# Tuning an antibody against a carrier domain-containing protein

Our target is a carrier domain-containing protein from Chlorobiaceae: MASLSKDEIREQLLRYLDETFPLFDPEAPDDTPMTEHGVDSLGTTNIVVHLEQRYLIRIDDSEITRANLGSVGALANFLDAKLNA

We start from this antibody Fv, with each chain numbered sequentially: VH: EVQLQESGPSLVKPSQTLSLTCSVTGDSITSGHWSWIRKFPGNKLEYMGYINSIGNTYYHPSLKSRISITRDTSKNQYYLQLNSVTTEDTATYYCASPRHMVWGAGTTVTVSS VL: DIVLTQSPATLSVTPGDSVSLSCRASQSVETILHWYQQKSHESPRLLIKYASKLESGIPSRFSGSGSGTDFTLSINSVETEDFGMYFCQQLFELPFTFGGGTKLEIK

Predicted starting complex, target first:
Amino acid sequence: MASLSKDEIREQLLRYLDETFPLFDPEAPDDTPMTEHGVDSLGTTNIVVHLEQRYLIRIDDSEITRANLGSVGALANFLDAKLNA
Amino acid sequence: EVQLQESGPSLVKPSQTLSLTCSVTGDSITSGHWSWIRKFPGNKLEYMGYINSIGNTYYHPSLKSRISITRDTSKNQYYLQLNSVTTEDTATYYCASPRHMVWGAGTTVTVSS
Amino acid sequence: DIVLTQSPATLSVTPGDSVSLSCRASQSVETILHWYQQKSHESPRLLIKYASKLESGIPSRFSGSGSGTDFTLSINSVETEDFGMYFCQQLFELPFTFGGGTKLEIK
Repeated sequence: MASLSKDEIREQLLRYLDETFPLFDPEAPDDTPMTEHGVDSLGTTNIVVHLEQRYLIRIDDSEITRANLGSVGALANFLDAKLNA
Repeated sequence: EVQLQESGPSLVKPSQTLSLTCSVTGDSITSGHWSWIRKFPGNKLEYMGYINSIGNTYYHPSLKSRISITRDTSKNQYYLQLNSVTTEDTATYYCASPRHMVWGAGTTVTVSS
Repeated sequence: DIVLTQSPATLSVTPGDSVSLSCRASQSVETILHWYQQKSHESPRLLIKYASKLESGIPSRFSGSGSGTDFTLSINSVETEDFGMYFCQQLFELPFTFGGGTKLEIK
């Protein structure tokens, strides 16, 4: 199985967010804050659980930050680093 | 520009099933969430539910036993079915897109003998 | 369910007056609250999204403020086309809910 590229990671994230969050806009800029997609604290927890299960990774509480999880771009960068380190 | 248009009967008898169609232009219903909302006499608005990009649904708990939202992606349409209607279901019904924040023109349905 | 309470129920004004409409939530909705205008026999028209962001094409005399539980829609110098119903909607938590509306009418 070839490793996932960052573009593939981004596309998988967009599909998950689009199906999960009613206010999510997949055409918004990637630096758009998740709060402007209507994602609250429960939604952030949903994202973390999804990423851990989908990609078989562990996300420590210290990694739950706006810099890592606060936008599509942040999520894609974070997940790319986790999977391809 | 995304546009939504409701169609269906204006009169339904009690105990029957209310069936409405939303026709969507300007975007594909295979992306986003697609909603039904109704406005009762007296201007009370109720969010009824949605169908998402992959066909999964959410229904307002008070309607869960009676409501069905479905779609036909080849026609870019989604549908409302509300079973066992009573006069309390008399309302103007709107389809809407939360993401685009647009509503259809609405269709008034009266439930009467 | 999150209850949105709009006040006043009716607001009678003369064109040129400046007004404020209130929407209060029973619990915090952060800034995930929209304001709509609805005139008779028309669909709702989005005015303000996310509490304070003016929708494209809406006159700048409309503005929104607030976060958490208290929200305000302001109209500076009401014009004759502004008369109608105004609704707030929260999209923070399902089921999404609406306020009971404020009717803006000519005095």

Every structure and outcome here is a computational prediction, and nothing comes from an assay.

## 1. Heavy-chain 50 and 99, light-chain 91

We begin with heavy-chain Y to A at position 50 and R to T at position 99, plus light-chain L to F at position 91. Y50 grazes target P22, and L91 rests against target L23. R99 forms a salt bridge with target D18 and lies along F24, D25 and P26.

These mutations make predicted binding much weaker, so the starting design remains our best so far, the incumbent. No reliable pose emerges. Threonine lacks arginine's charge and reach, a plausible cost, but we cannot separate the three changes.

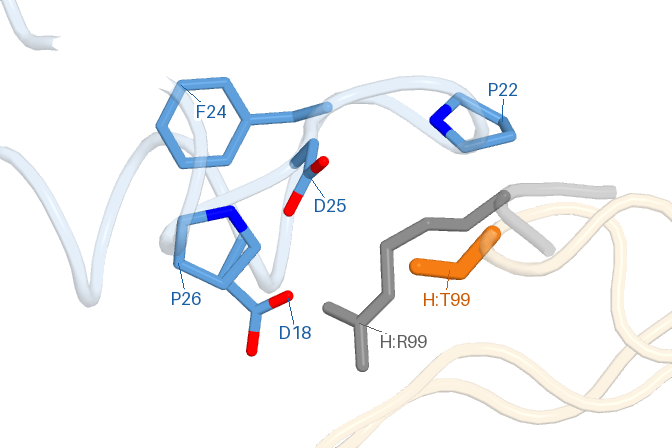
Heavy-chain R to T at position 99, overlaid on the earlier pose near target D18, P22 and F24 to P26, with the old side chain gray, the new one orange and target residues blue. These views use one predicted model apiece and draw its polar contacts as dashes; the description keeps to bonds found in a majority of the models.

## 2. Light-chain 91

Now take light-chain L to N at position 91 alone, replacing the leucine beside target L23.

Predicted binding deteriorates sharply, and the mutant cannot be placed with confidence. A small polar amide is probably a poor partner for that greasy target side chain.

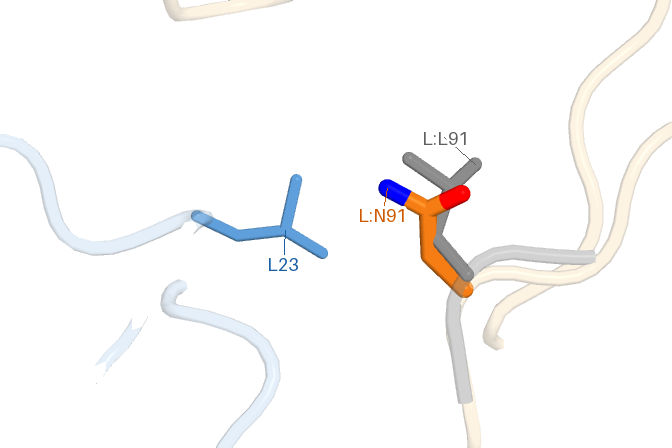
Light-chain L to N at position 91, overlaid on the earlier pose beside target L23.

## 3. Heavy-chain 54, light-chain 32 and 50

Here we combine heavy-chain I to N at position 54 with light-chain I to V at position 32 and Y to L at position 50. The isoleucines touch target E19 and G38, respectively. Y50 leans on target E36 and hydrogen-bonds to its backbone.

This mutant's modelled grip is looser than before, and its pose is uncertain. Each replacement is smaller or more polar, so lost packing may be responsible.

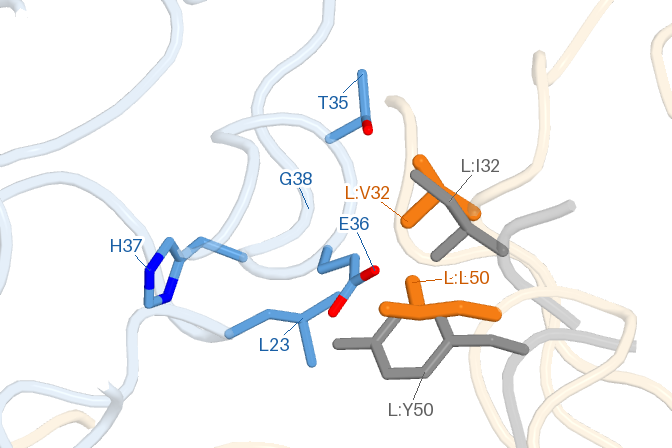
Light-chain Y to L at position 50 and I to V at position 32, with target L23 and T35 to G38.

## 4. Heavy-chain 31

Next is heavy-chain S to P at position 31, where the serine hydrogen-bonds to target D18.

The mutation makes computed binding far weaker, leaving no dependable pose. Proline has no hydrogen-bond donor to offer the carboxylate, and it may also bend the loop where heavy-chain G32 meets that same target residue.

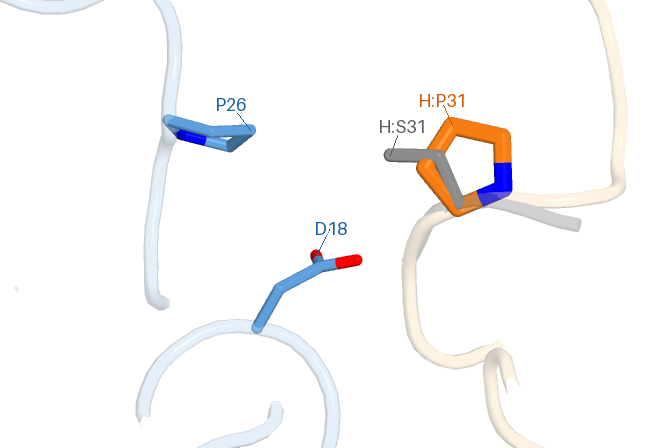
Heavy-chain S to P at position 31, overlaid on the earlier pose near target D18 and P26.

## 5. Light-chain 92

Consider light-chain F to H at position 92. The phenylalanine lies against target D40.

Predicted binding improves, and this mutant becomes the incumbent. H92 hydrogen-bonds to target D40 and touches L42. Nearby, light-chain E30 gains a hydrogen bond to target S41, I32 reaches target D40, and Y50 bonds to the target's G38 backbone. Histidine keeps a flat ring while giving the acid a polar partner, which probably helps seat this whole edge.

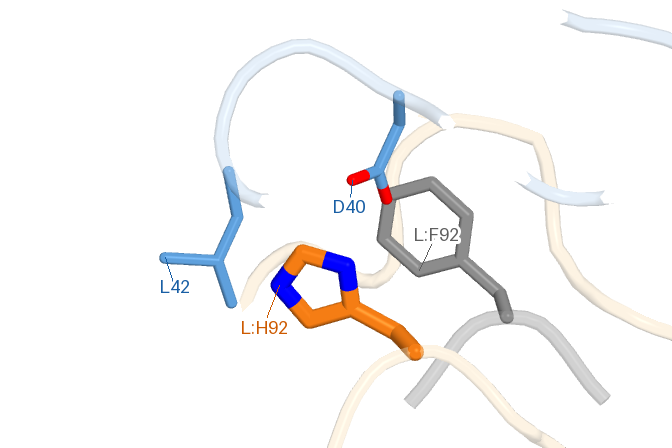
Light-chain F to H at position 92, with target D40 and L42.

## 6. Heavy-chain 33 and 98, light-chain 30 and 92

The heavy chain takes H to F at position 33 and P to L at position 98; the light chain takes E to D at position 30 and H to F at position 92. Both heavy-chain residues touch target P22, and H33 also bonds to the target's E19 backbone. E30 and H92 hydrogen-bond to target S41 and D40, respectively.

The mutant's expected grip is looser than the incumbent's. F33 still covers target E19 to P22, but L98 and F92 make only glancing contact, and the hydrogen bonds from positions 33, 30 and 92 are gone. Those losses together are the likely cause.

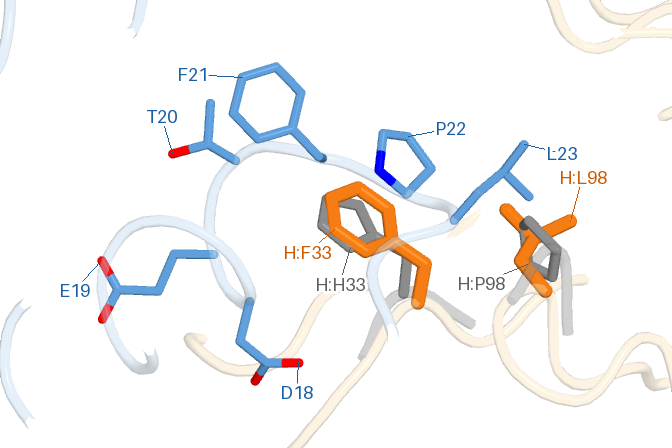
Heavy-chain H to F at position 33 and P to L at position 98, with target D18 to L23.

## 7. Heavy-chain 31, 53 and 98, light-chain 96

We try heavy-chain S to F at position 31, S to G at position 53 and P to G at position 98, with light-chain F to M at position 96. S31 bonds to target D18, S53 brushes target D18 and E19, and P98 and F96 both meet target P22.

These mutations make predicted binding much weaker, with no convincing pose. The serine's hydroxyl and both rings contacting target P22 from these positions disappear at once, and the glycines may loosen the loops.

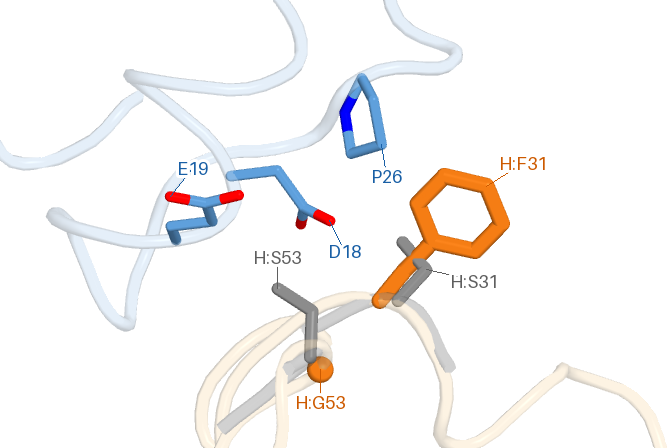
Heavy-chain S to F at position 31 and S to G at position 53, overlaid on the earlier pose near target D18, E19 and P26.

## 8. Heavy-chain 32 and 33, light-chain 32

This mutant has heavy-chain G to Y at position 32 and H to E at position 33, plus light-chain I to Q at position 32. G32 bonds through its backbone to target D18, H33 engages target E19, T20 and P22, and I32 covers target G38 and D40.

Computed binding deteriorates greatly, and the pose is unresolved. Tyrosine may crowd the glycine's space, while glutamate would bring negative charge to an already acidic patch.

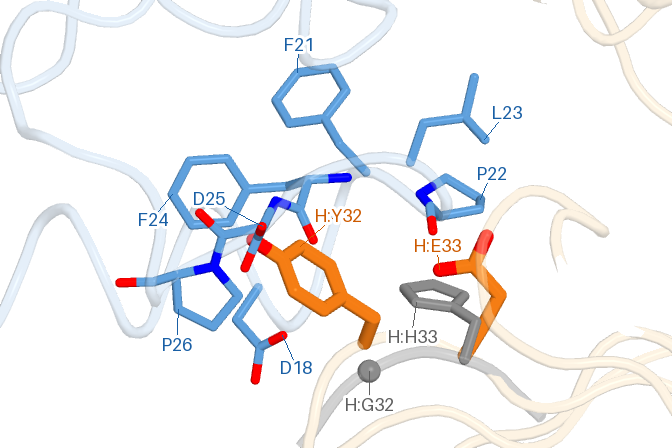
Heavy-chain H to E at position 33 and G to Y at position 32, overlaid on the earlier pose near target D18 and F21 to P26.

## 9. Heavy-chain 56, 58 and 98, light-chain 50

Now we make heavy-chain N to I at position 56, Y to F at position 58 and P to I at position 98, with light-chain Y to L at position 50. N56 and Y58 have no lasting target contact, and P98 touches target P22. Y50 meets target L23, E36 and G38, bonding to the backbones of the latter two.

The modelled grip is tighter than before, and all four mutations enter the incumbent. Heavy-chain I98 spans target P22 and L23, light-chain H34 also reaches L23, and heavy-chain I56 and F58 stay clear. Light-chain L50 retains packing on target E36 without the hydrogen bonds, and light-chain K53 loses its salt bridge there. Better burial of the nonpolar pair may outweigh those losses, though no single mutation can claim the credit.

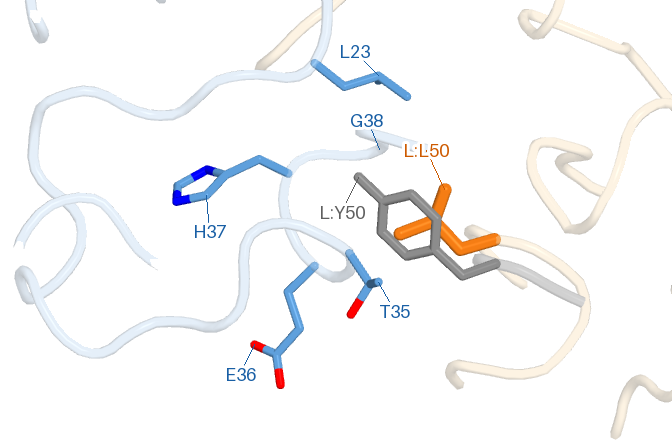
Light-chain Y to L at position 50, with target L23 and T35 to G38.

## 10. Light-chain 96

What about light-chain F to Y at position 96? The phenylalanine sits against target P22.

The mutation makes predicted binding weaker. Y96 only skims the proline, and light-chain H34 loses touch with target L23. In these surroundings, the added hydroxyl seems to disturb the packing.

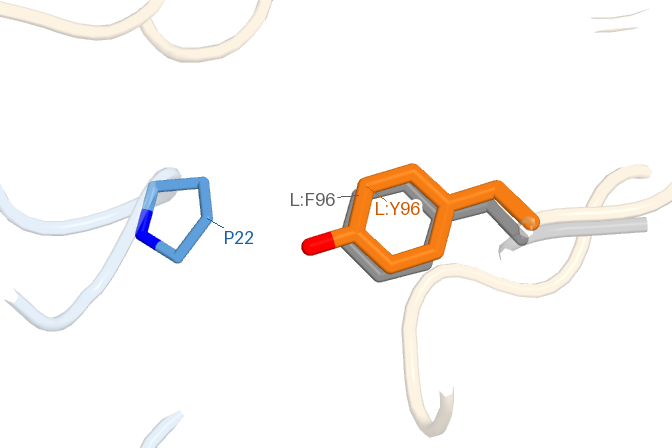
Light-chain F to Y at position 96, with target P22.

## 11. Heavy-chain 54, light-chain 32, 92 and 96

We pair heavy-chain I to R at position 54 with light-chain I to F at position 32, H to F at position 92 and F to N at position 96. In order, the old residues touch target E19, cover G38 and D40, bond to D40, and meet P22.

Expected binding deteriorates severely, with no trustworthy pose. Removing histidine's hydrogen bond probably contributes, since it undoes an earlier gain. Arginine near an acid is evidently not enough to compensate.

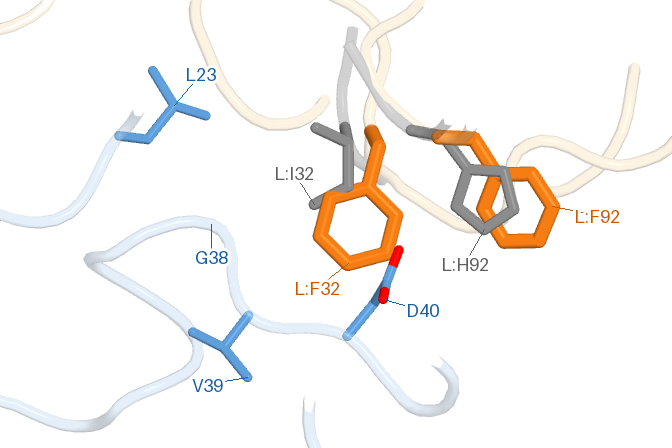
Light-chain I to F at position 32 and H to F at position 92, overlaid on the earlier pose near target L23 and G38 to D40.

## 12. Light-chain 31, 91 and 96

These mutations are all light-chain: T to S at position 31, L to Y at position 91 and F to Y at position 96. In the incumbent, T31 and L91 make no consistent target contact, while F96 touches target P22.

The predicted grip is far looser than before, and the mutant finds no settled pose. Y96 was unfavorable alone, but the contacts do not explain a drop this large.

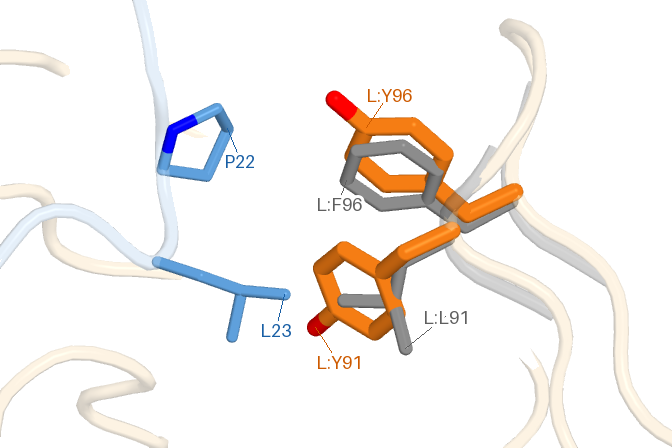
Light-chain L to Y at position 91 and F to Y at position 96, overlaid on the earlier pose near target P22 and L23.

## 13. Light-chain 30, 52 and 96

Staying on the light chain, we make E to D at position 30, S to N at position 52 and F to Y at position 96. E30 bonds to target S41 despite lying near the like-charged D40. S52 has no regular partner, and F96 meets target P22.

These mutations make modelled binding weaker. D30 stays near target D40 but loses the S41 bonds, so the shorter acid seems to keep the repulsion without the reward. Light-chain I32 also leaves D40, N52 adds no contact, and Y96 again grazes P22, so D30 need not be the cause.

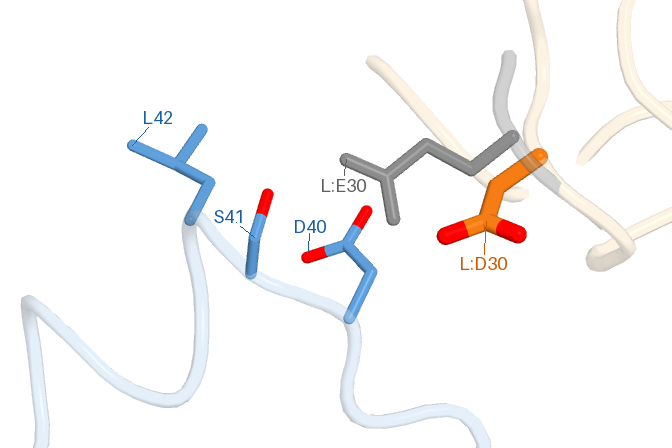
Light-chain E to D at position 30, with target D40, S41 and L42.

## 14. Heavy-chain 98, light-chain 30 and 50

Take heavy-chain I to L at position 98, with light-chain E to D at position 30 and L to Y at position 50. I98 covers target P22 and L23, E30 bonds to target S41, and L50 touches target E36.

Predicted binding deteriorates steeply, and no pose is secure. L98 and D30 both made poorer contacts in mutant 6, so even these conservative swaps may spoil the fit.

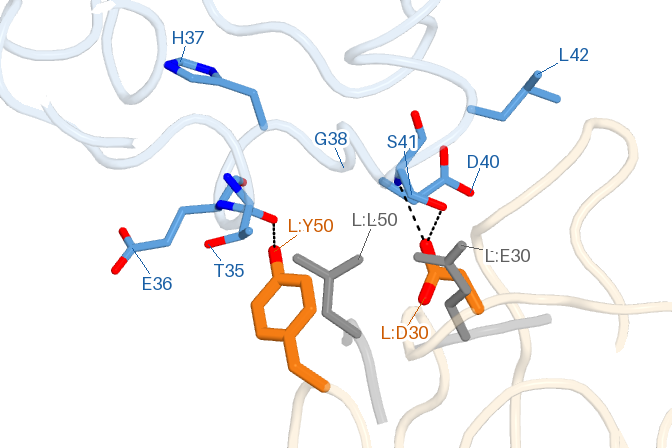
Light-chain E to D at position 30 and L to Y at position 50, with target T35 to G38 and D40 to L42.

## 15. Heavy-chain 101, light-chain 91 and 96

Here heavy-chain M to G at position 101 joins light-chain L to Y at position 91 and F to Y at position 96. Of the old residues, only F96 touches the target consistently, at P22.

The computed grip is tighter than before, and we carry all three forward. Yet G101 makes no steady contact, Y91 and Y96 just brush target L23 and P22, and light-chain E30 loses its bond to the target's S41 backbone. The contacts do not explain the gain. Mutant 12 had both tyrosines too, alongside light-chain S31 and heavy-chain M101, so perhaps glycine makes room for them or lets the loop adjust.

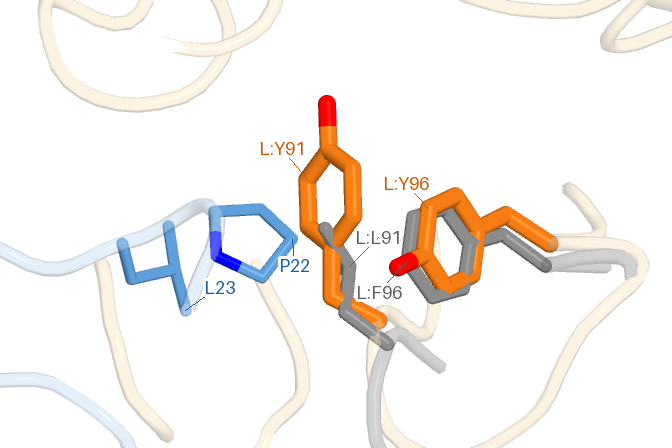
Light-chain F to Y at position 96 and L to Y at position 91, with target P22 and L23.

## 16. Heavy-chain 54 and 98, light-chain 50 and 92

We make heavy-chain I to N at position 54 and I to F at position 98, with light-chain L to D at position 50 and H to F at position 92. I54 touches target E19, I98 target P22 and L23, and L50 target E36 and G38. H92 bonds to target D40.

The mutations make predicted binding far weaker, without a credible pose. Aspartate would face an acid, F98 may be too bulky, and histidine's bond is forfeited. Any of these could contribute.

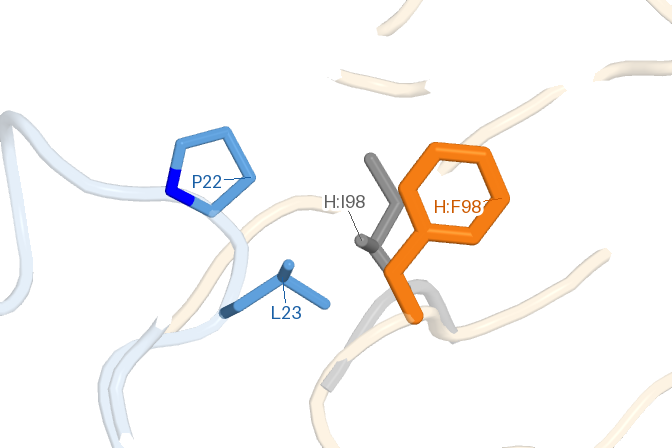
Heavy-chain I to F at position 98, overlaid on the earlier pose near target P22 and L23.

## 17. Heavy-chain 31 and 53, light-chain 32 and 50

This mutant carries heavy-chain S to N at position 31 and S to T at position 53, plus light-chain I to T at position 32 and L to I at position 50. S31 bonds to target D18, and S53 skims target D18 and E19. I32 and L50 share target G38, also touching D40 and E36, respectively.

Expected binding deteriorates greatly, despite several new contacts. T53 presses on target D18 and E19, T32 bonds to target D40, light-chain Y96 meets target P22, and light-chain E30 regains the target's S41 backbone. But N31 loses the D18 bond, and neither T32 nor I50 covers target G38. Those losses may matter more.

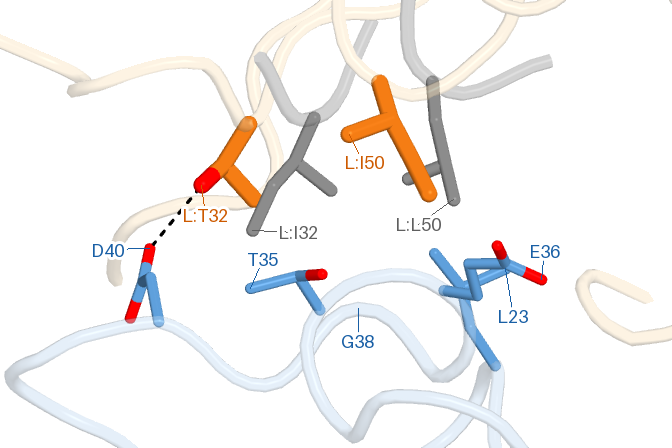
Light-chain L to I at position 50 and I to T at position 32, with target L23, T35, E36, G38 and D40.

## What this target wants

The best design is mutant 15, which includes the mutations from mutants 5 and 9. It has a confidently modelled interface and is predicted to bind far better than the start: VH: EVQLQESGPSLVKPSQTLSLTCSVTGDSITSGHWSWIRKFPGNKLEYMGYINSIGITFYHPSLKSRISITRDTSKNQYYLQLNSVTTEDTATYYCASIRHGVWGAGTTVTVSS VL: DIVLTQSPATLSVTPGDSVSLSCRASQSVETILHWYQQKSHESPRLLIKLASKLESGIPSRFSGSGSGTDFTLSINSVETEDFGMYFCQQYHELPYTFGGGTKLEIK

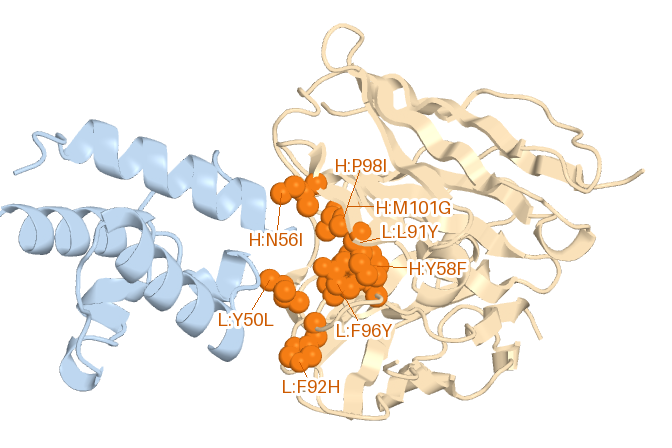
The whole final complex, with the target pale blue, the binder pale orange and side chains that differ from the start as orange spheres.

Around target D18 and E19, the predictions favor hydrogen-bond donors and a positive charge. Heavy-chain S31, the G32 backbone and R99 hold D18, while H33 and N52 bond to the E19 backbone and I54 packs alongside.

Over target P22 and L23, they favor close packing, supplied by heavy-chain I98, H33 and R99 and light-chain H34. The tyrosines at light-chain 91 and 96 are favored only as a package with heavy-chain G101.

Along target E36 to S41, they favor aliphatic light-chain I32 and L50 over G38, with K53 against E36, the long E30 reaching S41, and H92 bonding to D40. That histidine is the only gain traced to a single mutation.

The clearest things to avoid are proline at heavy-chain 31, asparagine at light-chain 91, phenylalanine at light-chain 92 and an unaccompanied tyrosine at light-chain 96. More tentatively, since these changes came in groups, the predictions discourage adding acids opposite the target's own, shortening light-chain E30, and uncovering target G38.